A nanobody against an XRE-family transcriptional regulator

The starting design was a nanobody (VHH) of 119 residues, modelled against helices and adjoining loops of a transcriptional regulator with an XRE-family helix-turn-helix domain, from Actinomycetes. All structures and binding effects described here were computed rather than measured.

The target sequence: MPAGRAKREESRFREEAKRLGTRLRSLRDEHGMTQEQLAALAQVAVSTLRKIERGHVIEPGYFTVLSLATALGISLEELRDQG

The starting nanobody: QVQLVESGGGMVQPGGSLRLSCAASGFTFNDGLMSWVRRAPGKGPEWVSYINLVRGITLYADSVKGRFTISRDNAKNTLYLQMNSLKPEDTALYYCARRDISTRGRLYWGQGTQVTVSS

Residues are numbered sequentially along each chain, not by an antibody scheme. Binder L33, in CDR1, lay against target H31, M33 and L72, while framework W47 and CDR2 Y50 gathered around target H31 and G32. The binder's N52, V54, R55, I57 and L59, all in CDR2, covered a patch that included target Q37, L41, Q43 and T70. From CDR3, R99 formed a salt bridge with target E30, I101 rested on target G73 and I74, and the G105 backbone hydrogen-bonded to target E78. Each round mutated the best design so far, the incumbent, and was judged against it.

In round 1, the predicted result of L33D was a loss of binding. Leucine had offered a hydrocarbon surface to target H31, M33 and L72, whereas the aspartate variant could not be placed reliably. Burying a carboxylate among these largely nonpolar neighbours was probably costly.

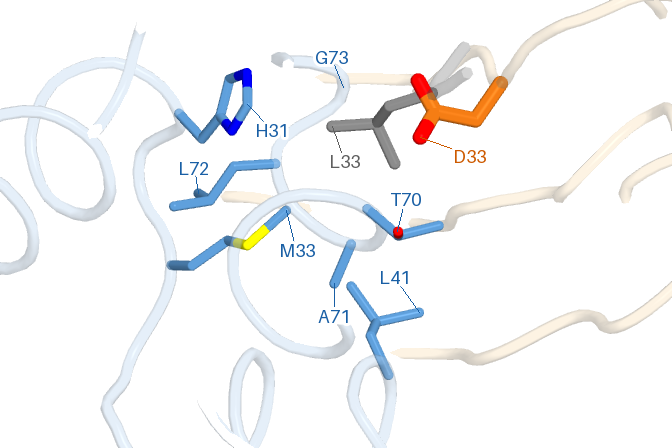
Binder L33D near target H31, M33 and L72, with the old side chain gray, the new one orange and target residues blue. These views use one predicted model apiece and draw its polar contacts as dashes; some don't hold up in repeat predictions, and the text doesn't count them.

L33H, applied in round 2, yielded a looser binder in the prediction. No dependable pose emerged here either. Histidine is usually uncharged, but its polar ring may have been a poor substitute for leucine beside target M33 and L72.

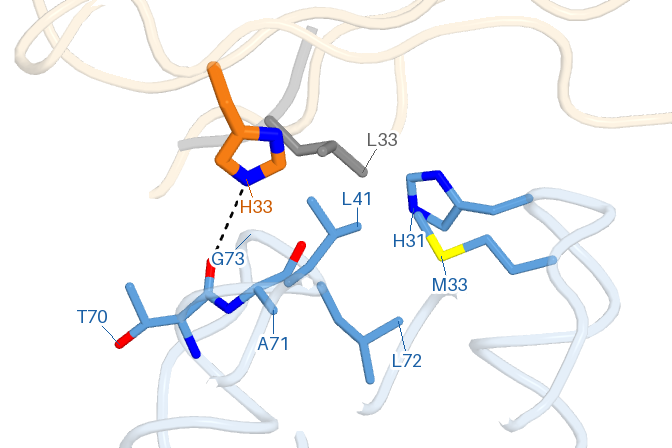
Binder L33H beside target H31, M33 and L72.

With L33Y, in round 3, the target was expected to be held about equally tightly, and the incumbent stayed. The tyrosine lay on target T70 and G73 in a shifted pose. Binder Y50 lost its contacts with target H31 and M33, but framework P45 and W47 gained contacts around target G32, perhaps in compensation.

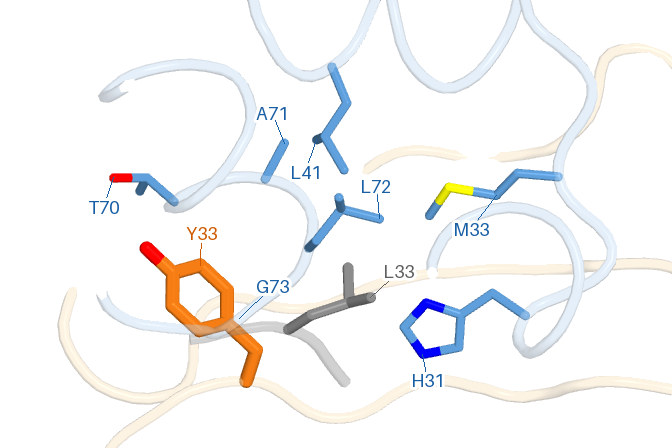
Binder L33Y with target M33, T70 and G73.

In round 4, computed binding with Y50H, N52A and L107N worsened. Binder Y50 had hydrogen-bonded to the backbone of target H31 and G32, and binder N52 to that of target L41, while CDR3 L107 had only grazed target E30 and H31. The variant had no trustworthy pose, and the loss could not be assigned to any one mutation.

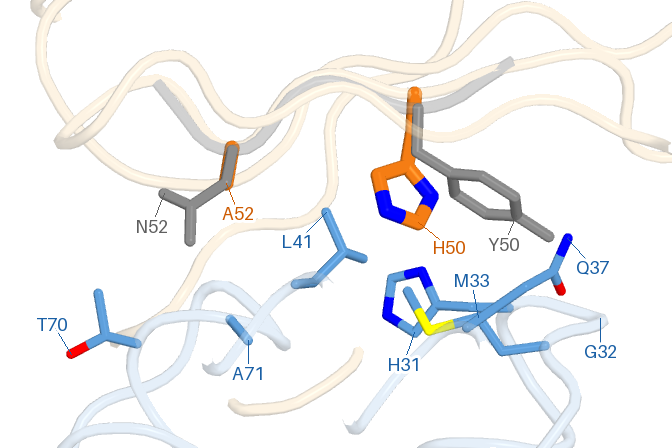
Binder Y50H and N52A, laid onto the earlier pose, near target H31, G32 and L41.

The R99Q variant of round 5 was predicted to bind less avidly than the incumbent. Arginine had paired with target E30, hydrogen-bonded to target H31 and lain along both that histidine and target I74. The variant's placement was uncertain, but glutamine plausibly gave up the charge pair without supplying anything in exchange.

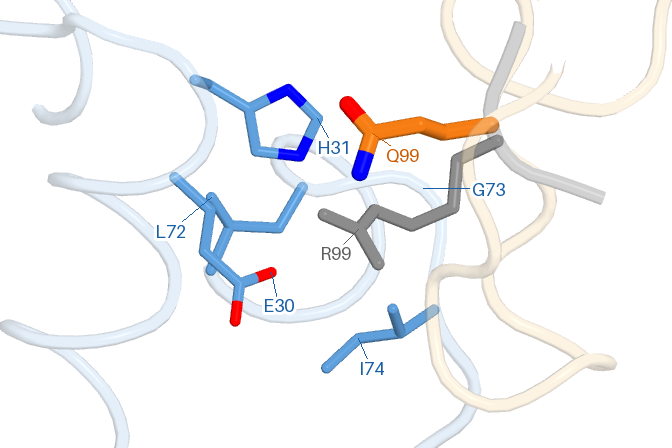
Binder R99Q, laid onto the earlier pose, near target E30, H31 and I74.

Once I101Y was introduced in round 6, the modelled nanobody bound more loosely. Isoleucine had rested on target G73 and I74, and no convincing arrangement was found with tyrosine. A large, rigid ring may have been hard to accommodate in this version of CDR3.

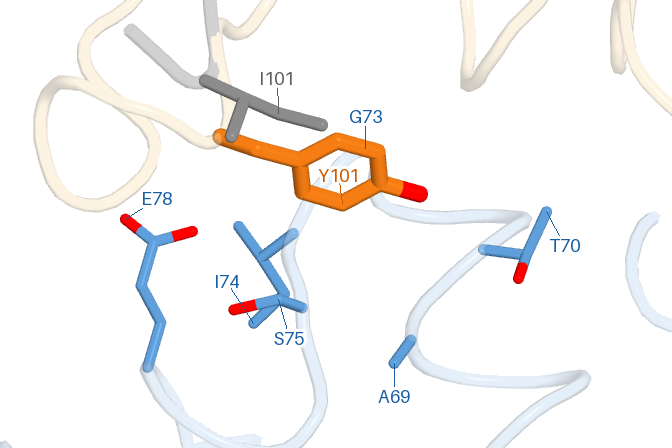
Binder I101Y beside target G73, I74 and S75.

The prediction for L33V in round 7 was essentially no change, so leucine stayed. Valine touched target G73 in a shifted pose, where binder W47 gained a backbone hydrogen bond to target G32 and binder Y50 left target H31. Position 33 thus seemed more forgiving of a change in size than of a loss of hydrophobic character.

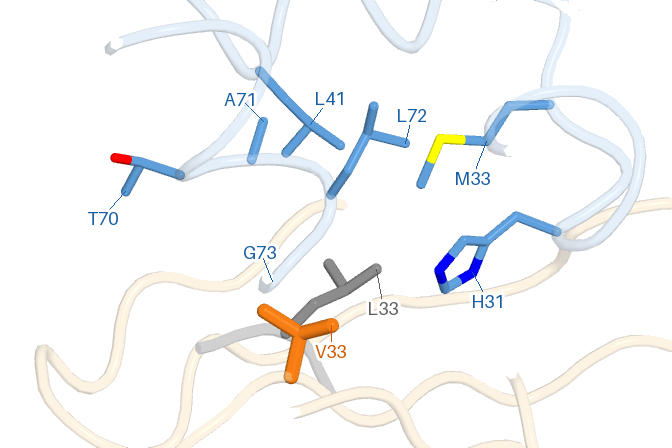
Binder L33V with target H31, M33 and G73.

I101Q, in round 8, yielded a binder computed to be about equivalent to the incumbent, and it was not retained. Glutamine lay against target G73 and I74 just as isoleucine had. This contact apparently did not require a wholly nonpolar side chain.

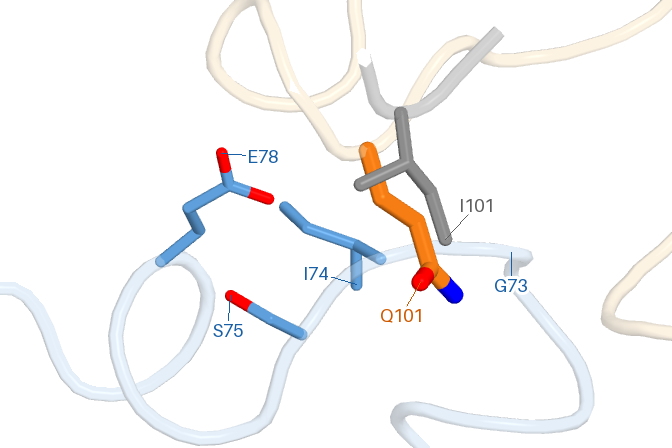
Binder I101Q beside target G73 and I74.

With D100S, in round 9, the target was expected to be held more tightly, and the variant became the incumbent. The CDR3 aspartate had made no steady contact, whereas serine formed a backbone-to-backbone hydrogen bond with target G73. Because that bond used no side-chain atoms, the benefit was probably indirect, through loop shape or the removal of a negative charge.

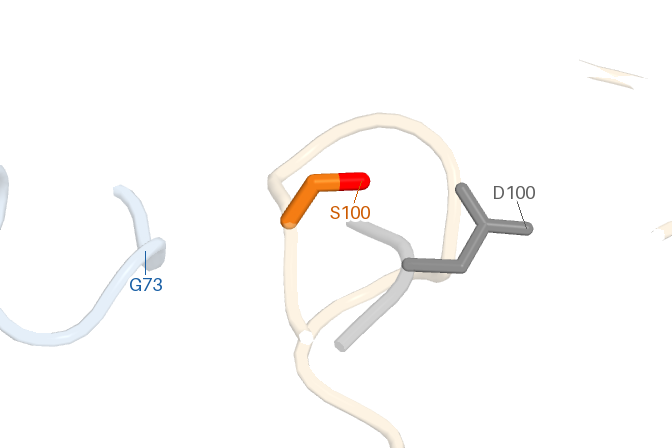
Binder D100S near target G73.

In round 10, predicted binding with R55L improved, and the mutation joined D100S in the incumbent. Arginine had hydrogen-bonded to target Q43, S67 and the A42 backbone, yet leucine merely brushed target L41 and Q43. Binder N52, which in the preceding incumbent had bonded to the backbone of target T70, returned to that of target L41. The contacts did not readily explain the gain, although arginine's bonds may not have repaid the cost of stripping water from its charge.

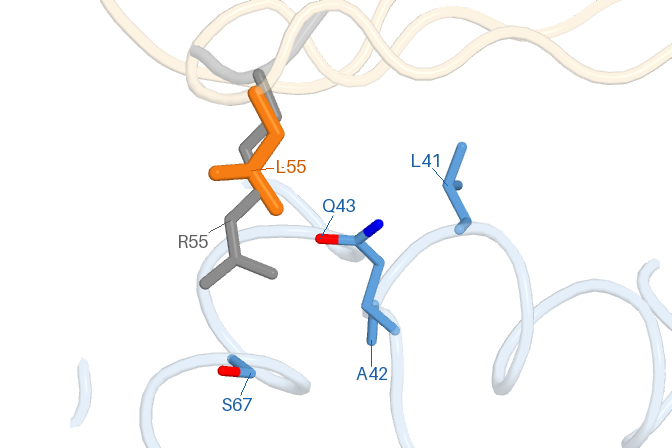
Binder R55L among target L41, A42, Q43 and S67.

The N52H variant of round 11 was predicted to bind far less avidly than the incumbent. Asparagine had lain against target L41 and bonded to its backbone, while histidine scarcely reached target T70. Binder L33 also lost target M33, and binder Y50 lost target H31. A small amide seemed to suit this backbone site, where a bulkier ring could unsettle its neighbours.

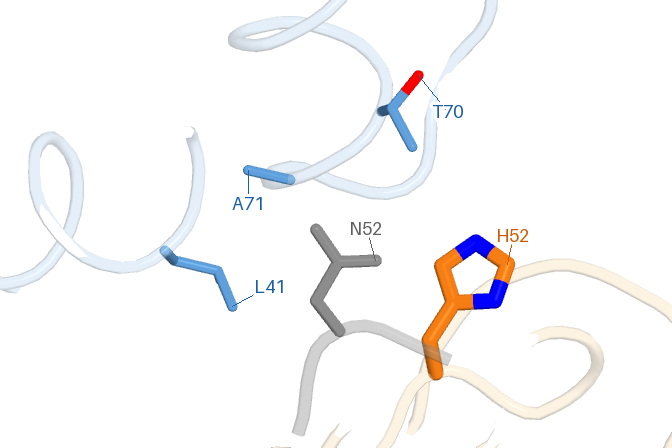
Binder N52H near target L41, T70 and A71.

Once R99S, S100D and I101Y were combined in round 12, the modelled nanobody bound more loosely. Binder S99 kept a hydrogen bond to target H31 and added one to the target L72 backbone, but the salt bridge disappeared, as did the bond from binder G105 to target E78. Binder D100 and Y101 both bonded through their backbones to target G73. That bond therefore did not require serine at position 100, though the separate effects of the mutations remained unknown.

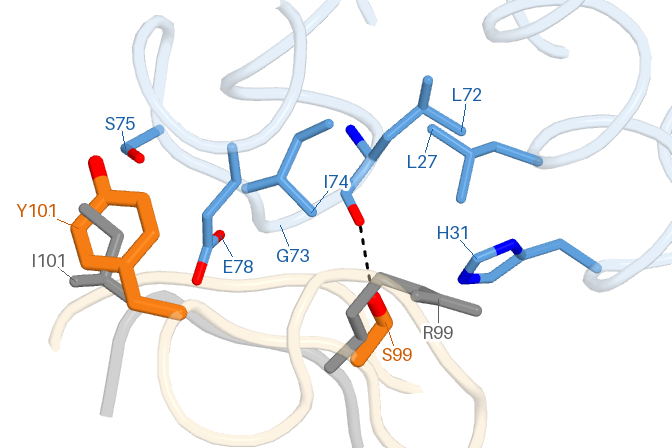
Binder R99S and I101Y with target H31, L72, G73 and I74.

The computed result of Y50S in round 13 was a loss of binding. Tyrosine had spanned target H31, M33 and L41 while bonding to the backbone of target H31 and G32. Serine made only slight contact with target M33, and binder N52 lost its hold on target L41. A hydroxyl alone was seemingly insufficient without the ring's reach and surface.

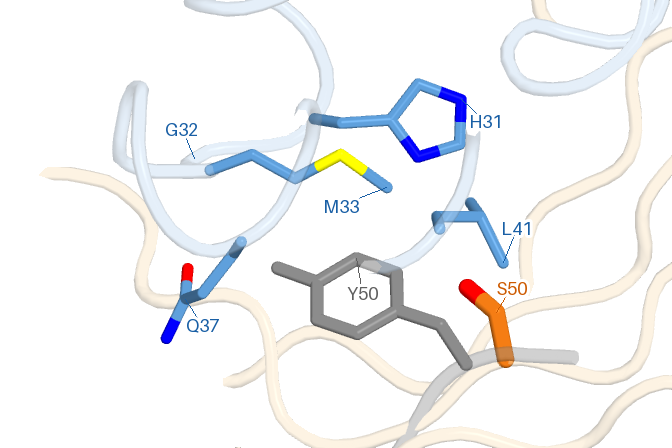
Binder Y50S beside target H31, G32, M33 and L41.

R99G, S100D and R104G, applied together in round 14, yielded a far looser binder in the prediction. They removed the arginine paired with target E30, restored the aspartate near target G73 and took away an arginine that had skimmed target E78. No reliable pose remained. Lost contacts, a more negative charge and a floppier CDR3 could each have contributed.

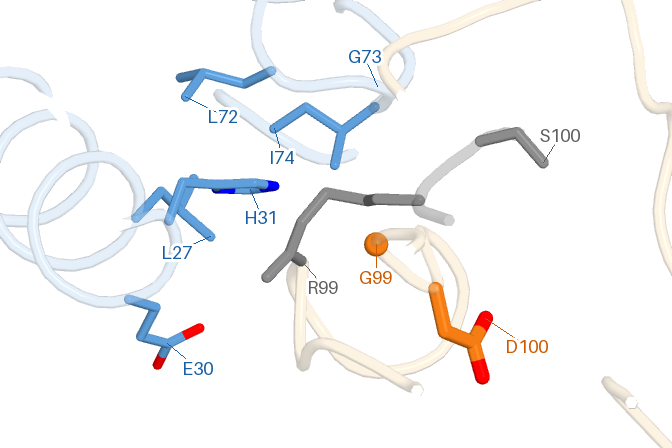
Binder R99G and S100D near target E30, H31 and G73.

With the binder mutations G32Y, L33Y and N52H, in round 15, the target was expected to be held far more weakly. The binder's glycine had lightly touched target T70 and G73, and its leucine and asparagine had engaged target M33 and L41, respectively. The version with three added rings could not be placed with confidence. N52H had been very damaging alone and might have sufficed here.

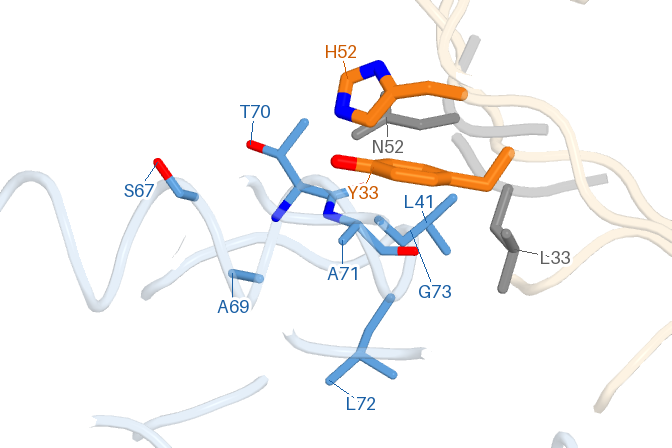
Binder L33Y and N52H, laid onto the earlier pose, near target L41, T70 and L72.

In round 16, computed binding with L33H worsened greatly. Leucine's contacts with target H31, M33 and L72 again gave way to an uncertain pose. The mutations carried at positions 55 and 100 had evidently not made this site receptive to histidine.

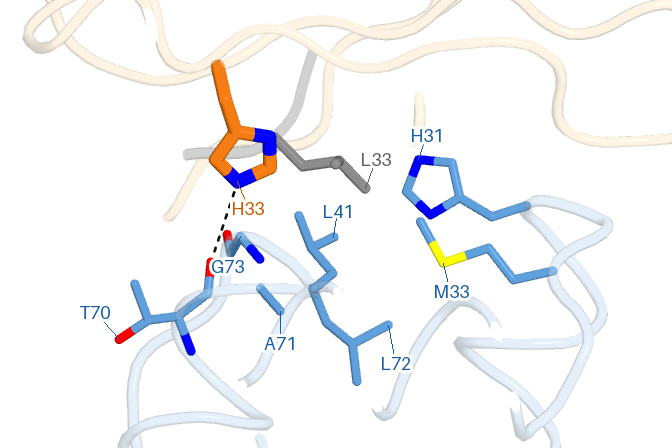
Binder L33H among target H31, M33, L41 and L72.

The round 17 variant, with F29S, I57N and R99V, was predicted to bind more avidly than the incumbent, and replaced it. Binder I57 had simply rested on target L41 and Q43, whereas asparagine hydrogen-bonded to the backbone of target A40 and L41. Binder V99 surrendered the salt bridge but fitted against target H31, L72 and G73. CDR1 position 29 made no steady contact before or after.

Elsewhere, binder G32 and L33 gained backbone-to-backbone hydrogen bonds with target T70 and A71, respectively, which suggested a closer seating of CDR1. No single mutation could be credited, but the salt bridge to target E30 was dispensable in this combination.

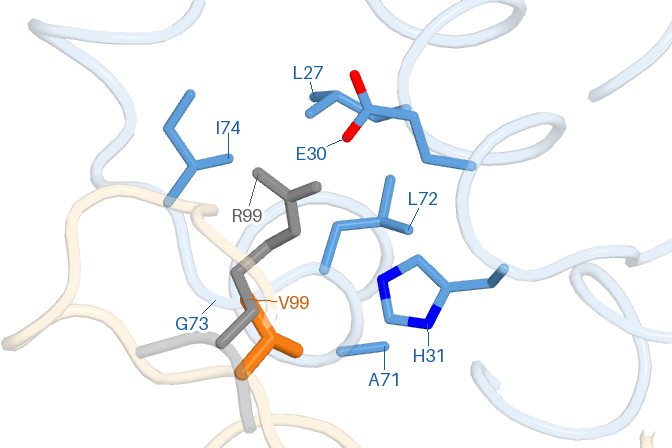
Binder R99V with target E30, H31, L72 and G73.

Once L33D was introduced in round 18, the modelled nanobody bound far more loosely. Leucine had by then been surrounded by target H31, M33, L41 and A71, and the aspartate variant had no credible pose. Putting a charge into a largely hydrophobic site was again the likely fault.

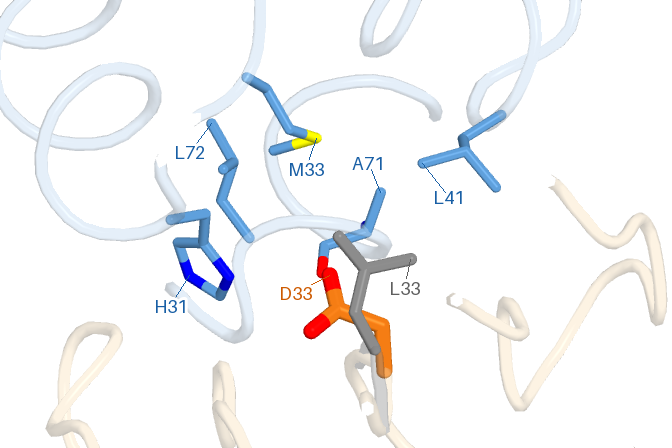
Binder L33D, laid onto the earlier pose, near target H31, M33, L41 and A71.

The prediction for L59T in round 19 was a large loss of binding. Leucine had covered target Q37, A40 and L41. Threonine no longer reached target A40, and binder L33 lost target H31, although binder N57 gained a contact with target Q43. A shorter, more polar side chain probably covered this helix less well, but these modest changes did not fully explain the size of the loss.

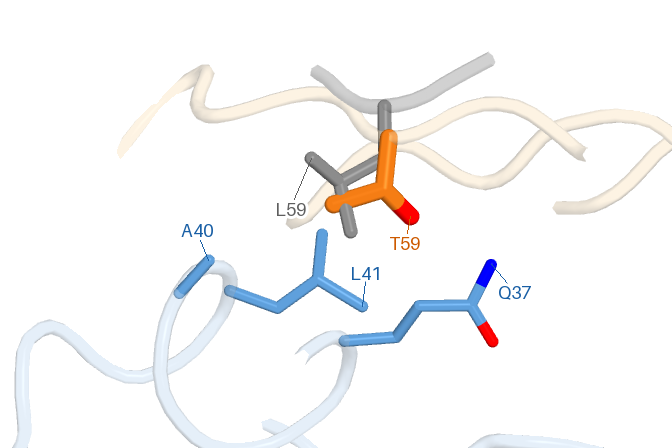
Binder L59T against target Q37, A40 and L41.

The best design of the series was therefore that of round 17, carrying F29S, R55L, I57N, R99V and D100S. It was predicted to bind far better than the start, and its interface was modelled with confidence.

Its sequence: QVQLVESGGGMVQPGGSLRLSCAASGFTSNDGLMSWVRRAPGKGPEWVSYINLVLGNTLYADSVKGRFTISRDNAKNTLYLQMNSLKPEDTALYYCARVSISTRGRLYWGQGTQVTVSS

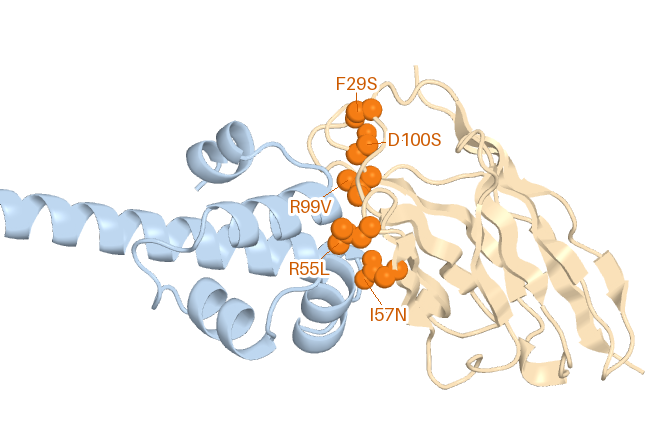
The whole final complex, with the target pale blue, the binder pale orange and side chains that differ from the start as orange spheres.

Against this target, the predictions favored nonpolar packing combined with hydrogen bonds to exposed backbone. Binder L33, W47 and Y50 together covered target H31, G32, M33 and L41. Position 33 suited leucine, with valine and tyrosine tolerated in the starting design at the price of a shifted pose. Position 50 preferred tyrosine's ring and hydroxyl, position 52 a small amide, and position 59 the nonpolar reach of leucine. Leucine also outranked arginine at position 55, and serine outranked aspartate at position 100. Asparagine at 57 and valine at 99 were supported only as a set with serine at 29, in a design whose CDR1 and CDR3 backbones bonded to target T70, A71 and G73.

The predictions disfavored aspartate or histidine at binder position 33, histidine at 52, serine at 50 and threonine at 59. They also weighed against glutamine at 99 and tyrosine at 101, where isoleucine or glutamine served better, and against a CDR3 made both more acidic and richer in glycine.